# Editing a minibinder against a Balneolaceae pyrophosphokinase

Our target is 2-amino-4-hydroxy-6-hydroxymethyldihydropteridine pyrophosphokinase from Balneolaceae.

Target sequence: MDTVIIAAGSNLGDRHDYLKKAGKFLSELSEGIVKKSSIWESEPVGDAKYTFLNSAILIETTRKPDELLNLLKDFERKCGREKDPQRWGPRVLDLDIIGFGDLVIDRETLIIPHPEYHRRLFVLCPMMEIIPEWTDPRNQKGLREIVGKAPEIEIKKTDLRW

Starting binder: QSFDPLELEPGLSFEESLDKKYQENKGNKEFIEYIANSADYLKIRLYFYPYLPGVDKKELKKFLEDVLKVVKDPKNKKLIEKQYKKYFQ

Modelled complex:
Amino acid sequence: MDTVIIAAGSNLGDRHDYLKKAGKFLSELSEGIVKKSSIWESEPVGDAKYTFLNSAILIETTRKPDELLNLLKDFERKCGREKDPQRWGPRVLDLDIIGFGDLVIDRETLIIPHPEYHRRLFVLCPMMEIIPEWTDPRNQKGLREIVGKAPEIEIKKTDLRW
Amino acid sequence: QSFDPLELEPGLSFEESLDKKYQENKGNKEFIEYIANSADYLKIRLYFYPYLPGVDKKELKKFLEDVLKVVKDPKNKKLIEKQYKKYFQ
């Protein structure tokens, strides 16, 4: 059984509601522990119009990484179809596998640890809440060091629950 | 005890642990020098500090002044000064 770190994000539609739905879905996937971070709000990036809401969760699973990825992708698509069933629009929910036990996976369809998490304070701040002792199996760097090197952004913890 | 300001305390949230470690050690000169020159602690504290139980602007101001007095790292000094301006200038 492996401990998995999953990041959740939403910047379109009812962002809090999407994170609550994701929290329920992800909690039900766990075969053991469930540990959820607070919801964090960060300034929009790129062409995004609204602030991002971000959170992270620890779950335990006997599923293989590809199985879990497929379940996450199916859930994301379900949320997108509910908002705009007739087109491929912007995603209302992003679910990313950040870490999967001590695995290092470098495939075109799946990279673990997630290739960009170390540059994303909106992932790292939730991770500090739920697994501050995290060590990246790719390079043996601890979460503290990773946070220290990440680019600064405007981000704050919210009172929202998920 | 340990100078690891990010060490979790059993039974406390991350924010509560962070605050407890700071409150217990803020009078210790070596602790203040350590955190002022840490690449990780300053960012983590500044992102979580406004949300700690019982913390107000007076405590934030004192924290920034204390670390500014002993910071040697130029990047950390700029970060501290930026935060001071953001909240108190």

Every structure and binding effect you meet here is computed, and none is an experimental measurement.

## L8Y, L12E, F48L, Y51D

We begin with L8Y, L12E, F48L and Y51D, and the variant is predicted to bind more weakly. It has no reliable pose, so consider what we remove. In binder helix 3, Phe48 rests against target Trp40, Met128 and Glu129, and Tyr51 against target Lys156 and Lys157. Smaller side chains probably cover these surfaces less well.

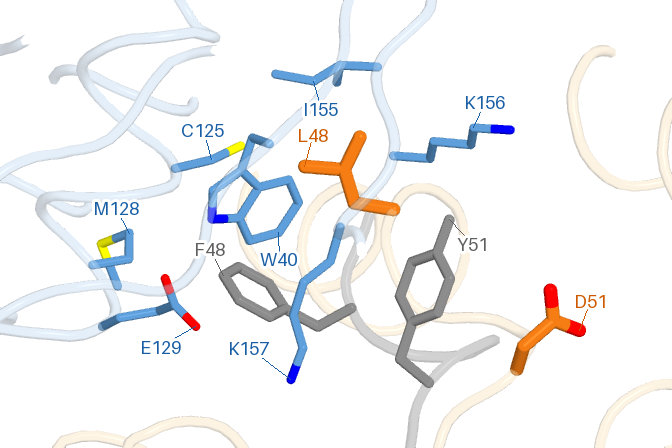
F48L and Y51D on the earlier pose near target Trp40, Met128 and Lys157, with old side chains gray, new ones orange and target residues blue. The close-ups each come from a single predicted structure, whose polar contacts are dashed; the text counts only contacts that most of the models share.

## L8Y, A39P, D66E

Back on the starting design, L8Y, A39P and D66E also weaken predicted binding. The binder's Ala39 only grazes target Gly148, but proline could distort helix 3. With the pose uncertain, that remains an inference.

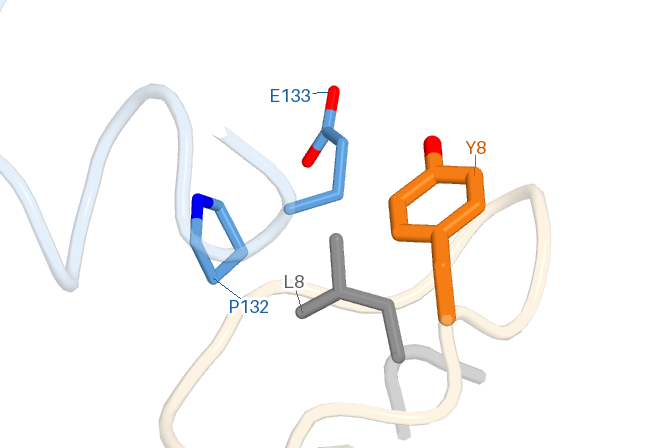
L8Y beside target Pro132 and Glu133.

## E7T, L8Y, D19E

With E7T, L8Y and D19E, the design is predicted to bind much more tightly and becomes our baseline. In the binder's opening loop, Tyr8 touches target Pro132 as leucine did; the other edited positions make no lasting contact.

Elsewhere, binder Tyr41 gains a hydrogen bond to target Arg144 and binder Lys43 reaches target Glu152, while the binder's Leu6 and Ile44 lose some packing. The interface may settle differently, but we cannot credit any single edit.

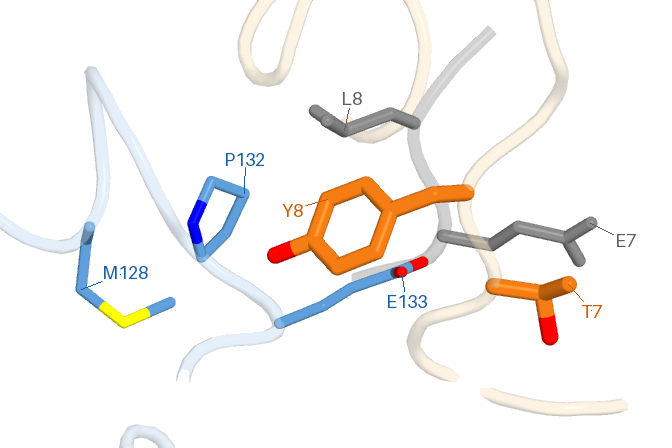
L8Y and E7T with target Met128, Pro132 and Glu133.

## Q23K, D40E, K82R, Q83F

Next come Q23K, D40E, K82R and Q83F. Predicted binding tightens, so we keep them all. In binder helix 3, Glu40 preserves aspartate's salt bridge to target Arg144. In helix 5, Arg82 gives up lysine's bridge to target Glu154, and the other edits stay off the interface. A new hydrogen bond from binder Lys43 to the target's Val147 backbone may contribute.

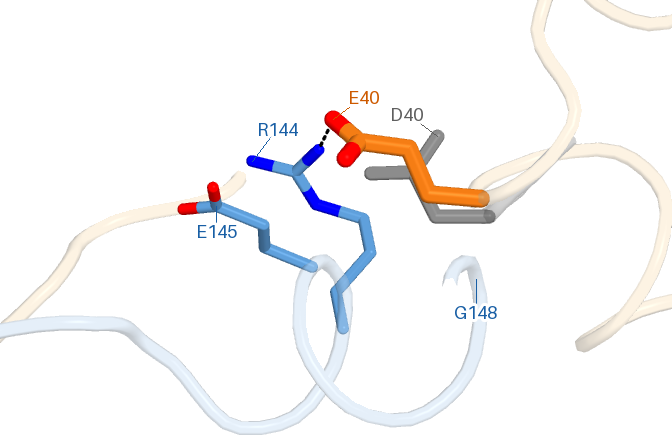
D40E beside target Arg144 and Glu145.

## E15Y, N37D, K86M

This step, E15Y, N37D and K86M, gives much weaker predicted binding and no dependable pose. In the baseline, binder Lys86 pairs with target Glu154 and hydrogen-bonds to the target's Ile155 backbone. A methionine side chain can do neither, which may explain the loss.

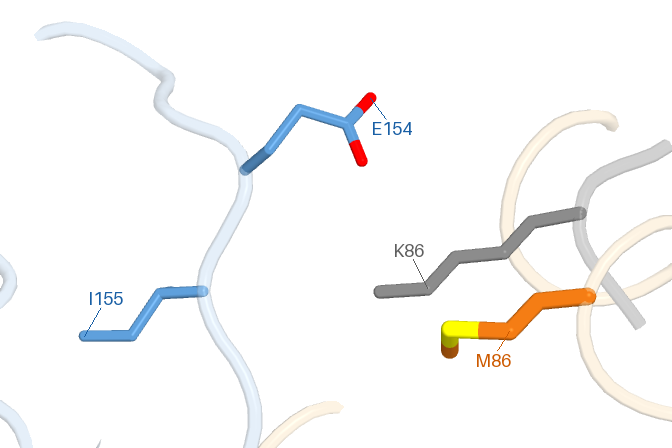
K86M near target Glu154 and Ile155.

## Y47R, F48L, Y51V

Now take Y47R, F48L and Y51V, which are predicted to weaken binding sharply. We have no trustworthy pose, but helix 3 loses rings that cover target Leu121, Ile155, Trp40 and Lys157. Charged or smaller replacements plausibly suit that broad surface poorly.

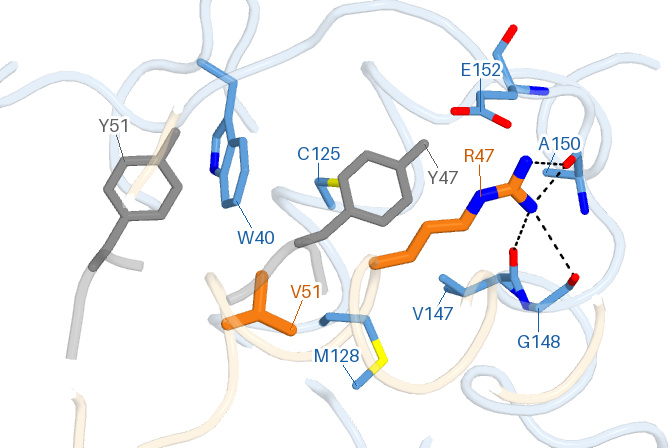
Y47R and Y51V with target Trp40, Cys125 and Met128.

## E15R, Y47V, Y51R, R82V

Combine E15R, Y47V, Y51R and R82V, and the binder is expected to bind far more weakly. Its placement is unresolved. The binder's Glu15 and Tyr51 both contact target Lys157, so arginines there could be repelled, while valine at binder position 47 offers less packing surface.

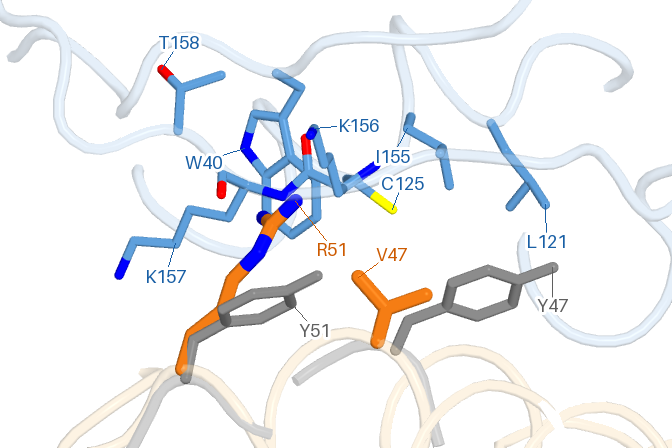
Y47V and Y51R on the earlier pose, near target Leu121, Ile155 and Lys157.

## Y41F, Y47R, L79A

For Y41F, Y47R and L79A, modelled binding is again much weaker, with no settled pose. Arginine brings charge to where binder Tyr47 meets the target's nonpolar Leu121 and Ile155, a likely cost. The other edits trim side chains that lean on target Arg144 and Glu152.

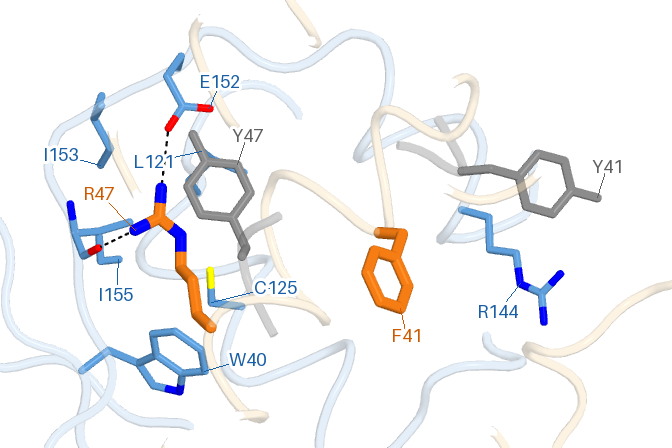
Y47R and Y41F with target Leu121, Arg144 and Ile155.

## E40P, Y47H, K86R

What about E40P, Y47H and K86R? This variant is predicted to bind more weakly. Binder His47 trades target Leu121 and Ile155 for Cys125 and a hydrogen bond to Glu152. Binder Pro40 loses the salt bridge to target Arg144 and may strain its helix. The binder's Arg86 adds a bridge to target Glu152, apparently too little compensation.

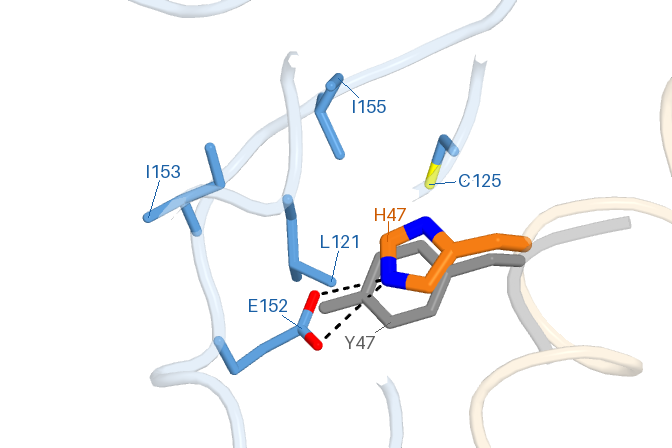
Y47H among target Leu121, Cys125 and Glu152.

## Q1L, E40Q, I44Y, K86R

After Q1L, E40Q, I44Y and K86R, computed binding weakens greatly and no clear pose emerges. Binder Ile44 sits against target Met128 and Arg144, where tyrosine may be too bulky. Glutamine at binder position 40 also removes the charge that pairs with that arginine.

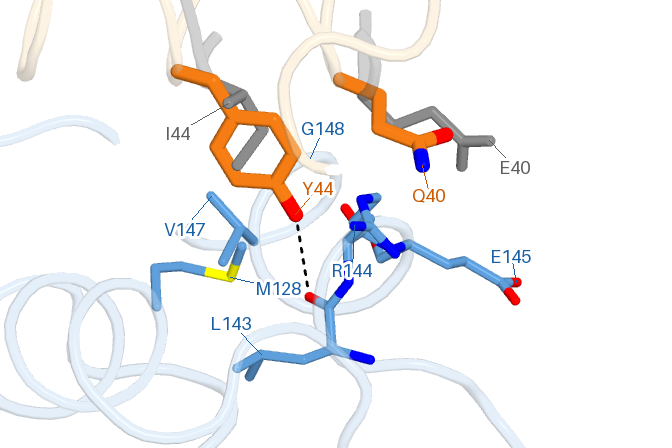
E40Q and I44Y near target Met128, Arg144 and Val147.

## D4W, F14Y, K43R

The D4W, F14Y and K43R variant is predicted to bind much more weakly. Lacking a credible pose, we look to the baseline, where binder Lys43 hydrogen-bonds to the backbone of target Val147, Gly148 and Ala150. Arginine's flat, wider tip may fit that helix end badly, though the other edits could also matter.

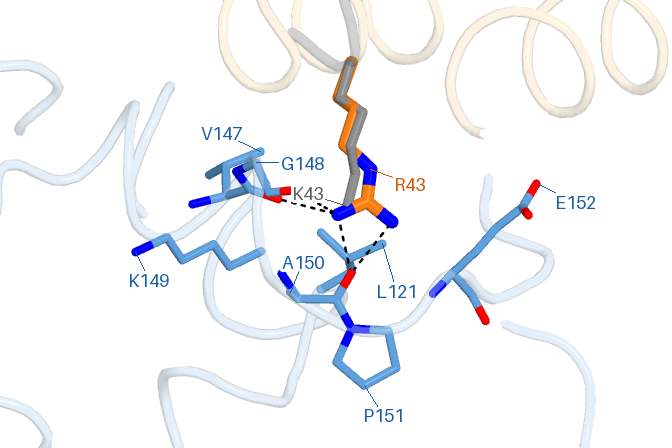
K43R beside target Val147, Gly148 and Ala150.

## E15A, Y41N, Y47E, K86V

With E15A, Y41N, Y47E and K86V, predicted binding falls steeply, and the binder cannot be placed reliably. We remove the salt-bridge partners of target Lys157 and Glu154, and the ring against target Arg144. Glutamate is probably also a poor neighbour for target Leu121 and Ile155.

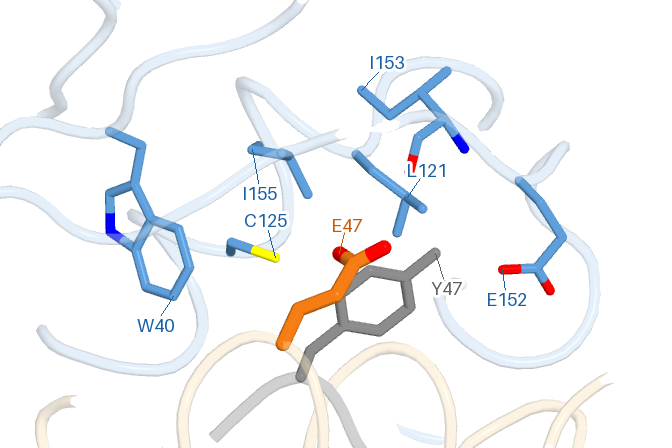
Y47E on the earlier pose, near target Leu121, Glu152 and Ile155.

## Q1K, D4N, L79Y

Here we try Q1K, D4N and L79Y, and the prediction is far weaker binding. Binder Asp4 pairs with target Arg144 in the baseline, and binder Leu79 lies against target Glu152. Tyrosine might crowd the latter spot, but without a firm pose the cause stays open.

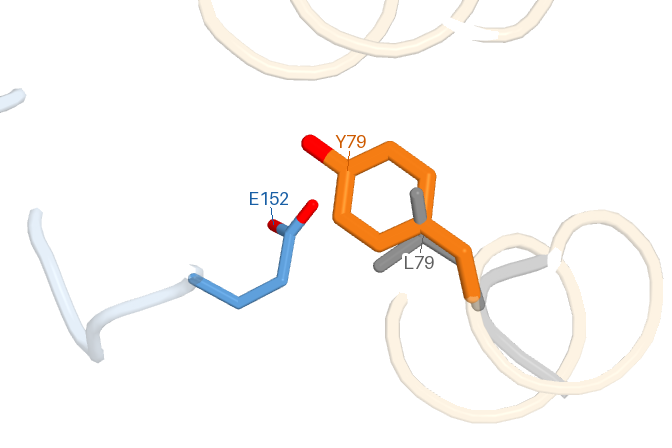
L79Y on the earlier pose, beside target Glu152.

## F14I, E15D, A39R, Y47V

Together, F14I, E15D, A39R and Y47V are predicted to make binding much weaker. Binder Val47 touches target Trp40 instead of Leu121 and Ile155, and Ile14, in binder helix 1, no longer reaches target Pro132. The lost packing seems to outweigh a new salt bridge from binder Arg39 to target Glu152.

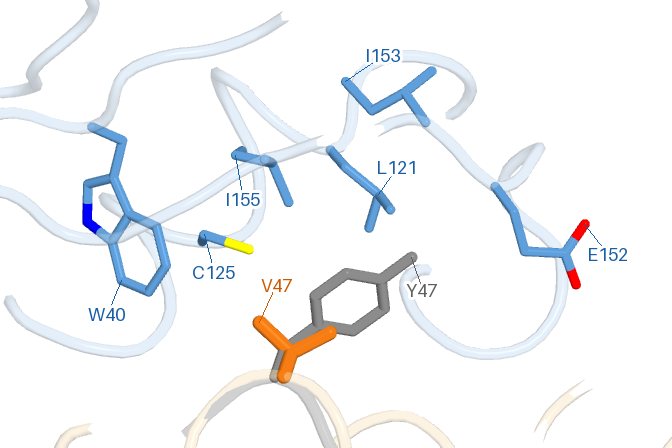
Y47V with target Trp40, Leu121 and Ile155.

## F14E, Y47M, R82M

F14E, Y47M and R82M likewise leave a binder expected to bind far more weakly, with an uncertain pose. Binder Phe14 covers target Met128, Glu129 and Pro132, so glutamate would sacrifice a ring and approach a like charge. Flexible methionine may also substitute poorly for binder Tyr47.

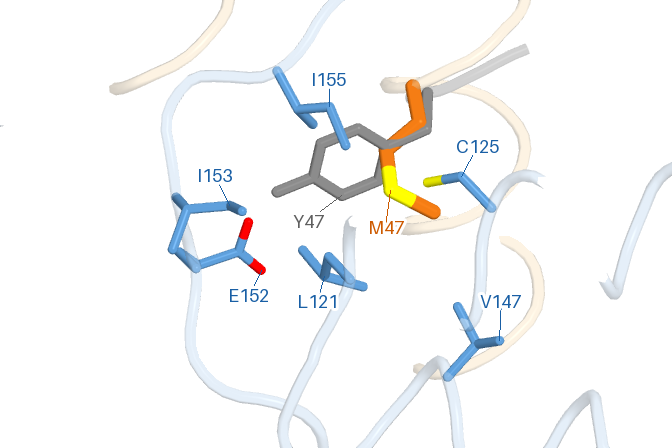
Y47M near target Leu121, Cys125 and Ile155.

## D4F, E15Y, Y87W

We turn to D4F, E15Y and Y87W. This design is predicted to bind more tightly and becomes the baseline. Binder Glu15 pairs with target Lys157 but sits near the target's negative Glu129. Tyrosine packs against both and hydrogen-bonds to that glutamate, plausibly relieving repulsion. Binder Tyr51 also gains contact with target Trp40 and the Lys157 backbone.

The binder's Phe4 and Trp87 make no persistent contact, so the bridge from its Asp4 appears dispensable. E15Y is the likeliest contributor, although it did not rescue the step with N37D and K86M.

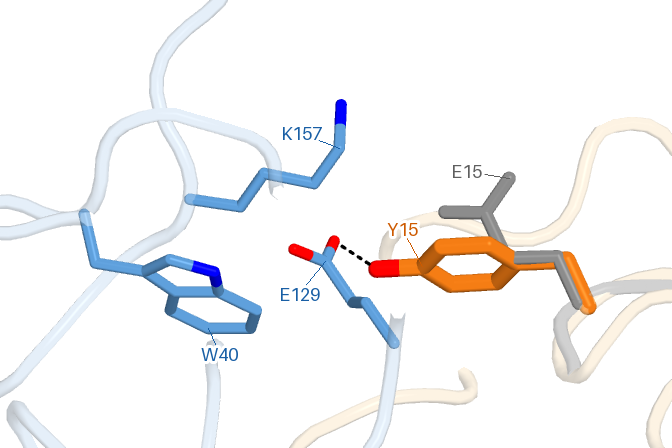
E15Y with target Trp40, Glu129 and Lys157.

## Q1M, K29P, S38N

Adding Q1M, K29P and S38N gives much weaker predicted binding and a different pose. None of these positions holds the target before or after, so direct contacts do not explain it. Proline might disturb binder helix 2.

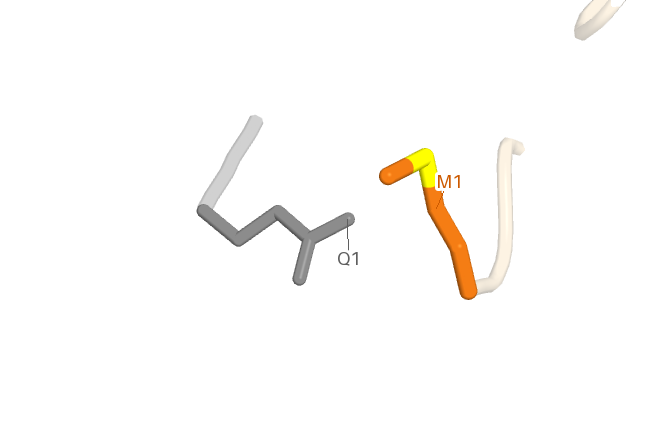
Q1M, with the old binder overlaid on the new pose and no target residue close enough to draw.

## Q1M, F3K, G27N

With Q1M, F3K and G27N, the binder is predicted to bind far more weakly. These loop positions have no stable target contacts in the baseline, and the variant has no convincing pose, leaving the loss unexplained.

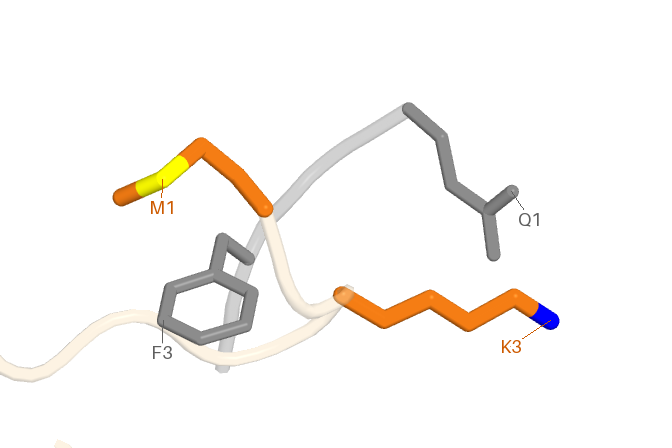
Q1M and F3K on the earlier pose, with no target residue nearby.

## What this target wants from a binder

Our best design carries E7T, L8Y and D19E, then Q23K, D40E, K82R and Q83F, then D4F, E15Y and Y87W. It has a confidently modelled interface and is predicted to bind much more tightly than the start.

Final binder: QSFFPLTYEPGLSFYESLEKKYKENKGNKEFIEYIANSAEYLKIRLYFYPYLPGVDKKELKKFLEDVLKVVKDPKNKKLIERFYKKWFQ

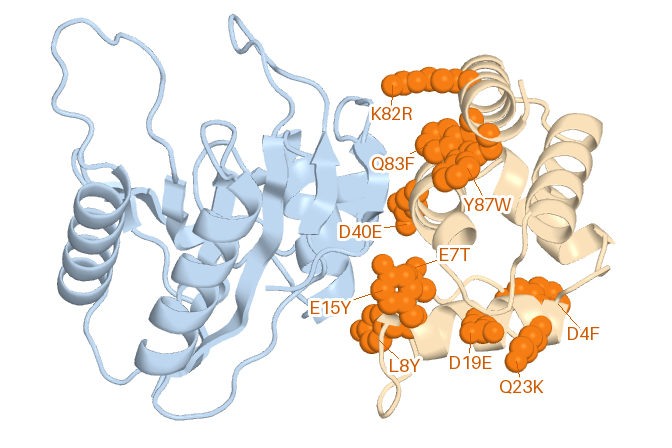
The final complex, with the target pale blue, the binder pale orange and changed side chains as orange spheres.

Because the edits come in groups, the lessons for single positions are inferences. The predictions favor a hydrophobic, largely aromatic face on binder helix 3: Ile44 on target Met128 and Val147, Tyr47 on target Leu121, Cys125 and Ile155, and Phe48 and Tyr51 around target Trp40. Every step replacing Tyr47 weakens predicted binding. Alongside, they favor rings at binder positions 8, 14 and 15, covering target Pro132 and Glu129.

Around that core, they favor an acid at binder position 40 and tyrosine at 41 for target Arg144, and lysine at 43 for the target backbone around Gly148. In binder helix 5, Leu79 packs against target Glu152, while Arg82 and Lys86 donate hydrogen bonds to the backbone of target Ile153 and Ile155.

They disfavor shrinking or charging the central aromatics and putting proline in helices. Even edits away from the interface deserve caution, since they too can come with large predicted losses.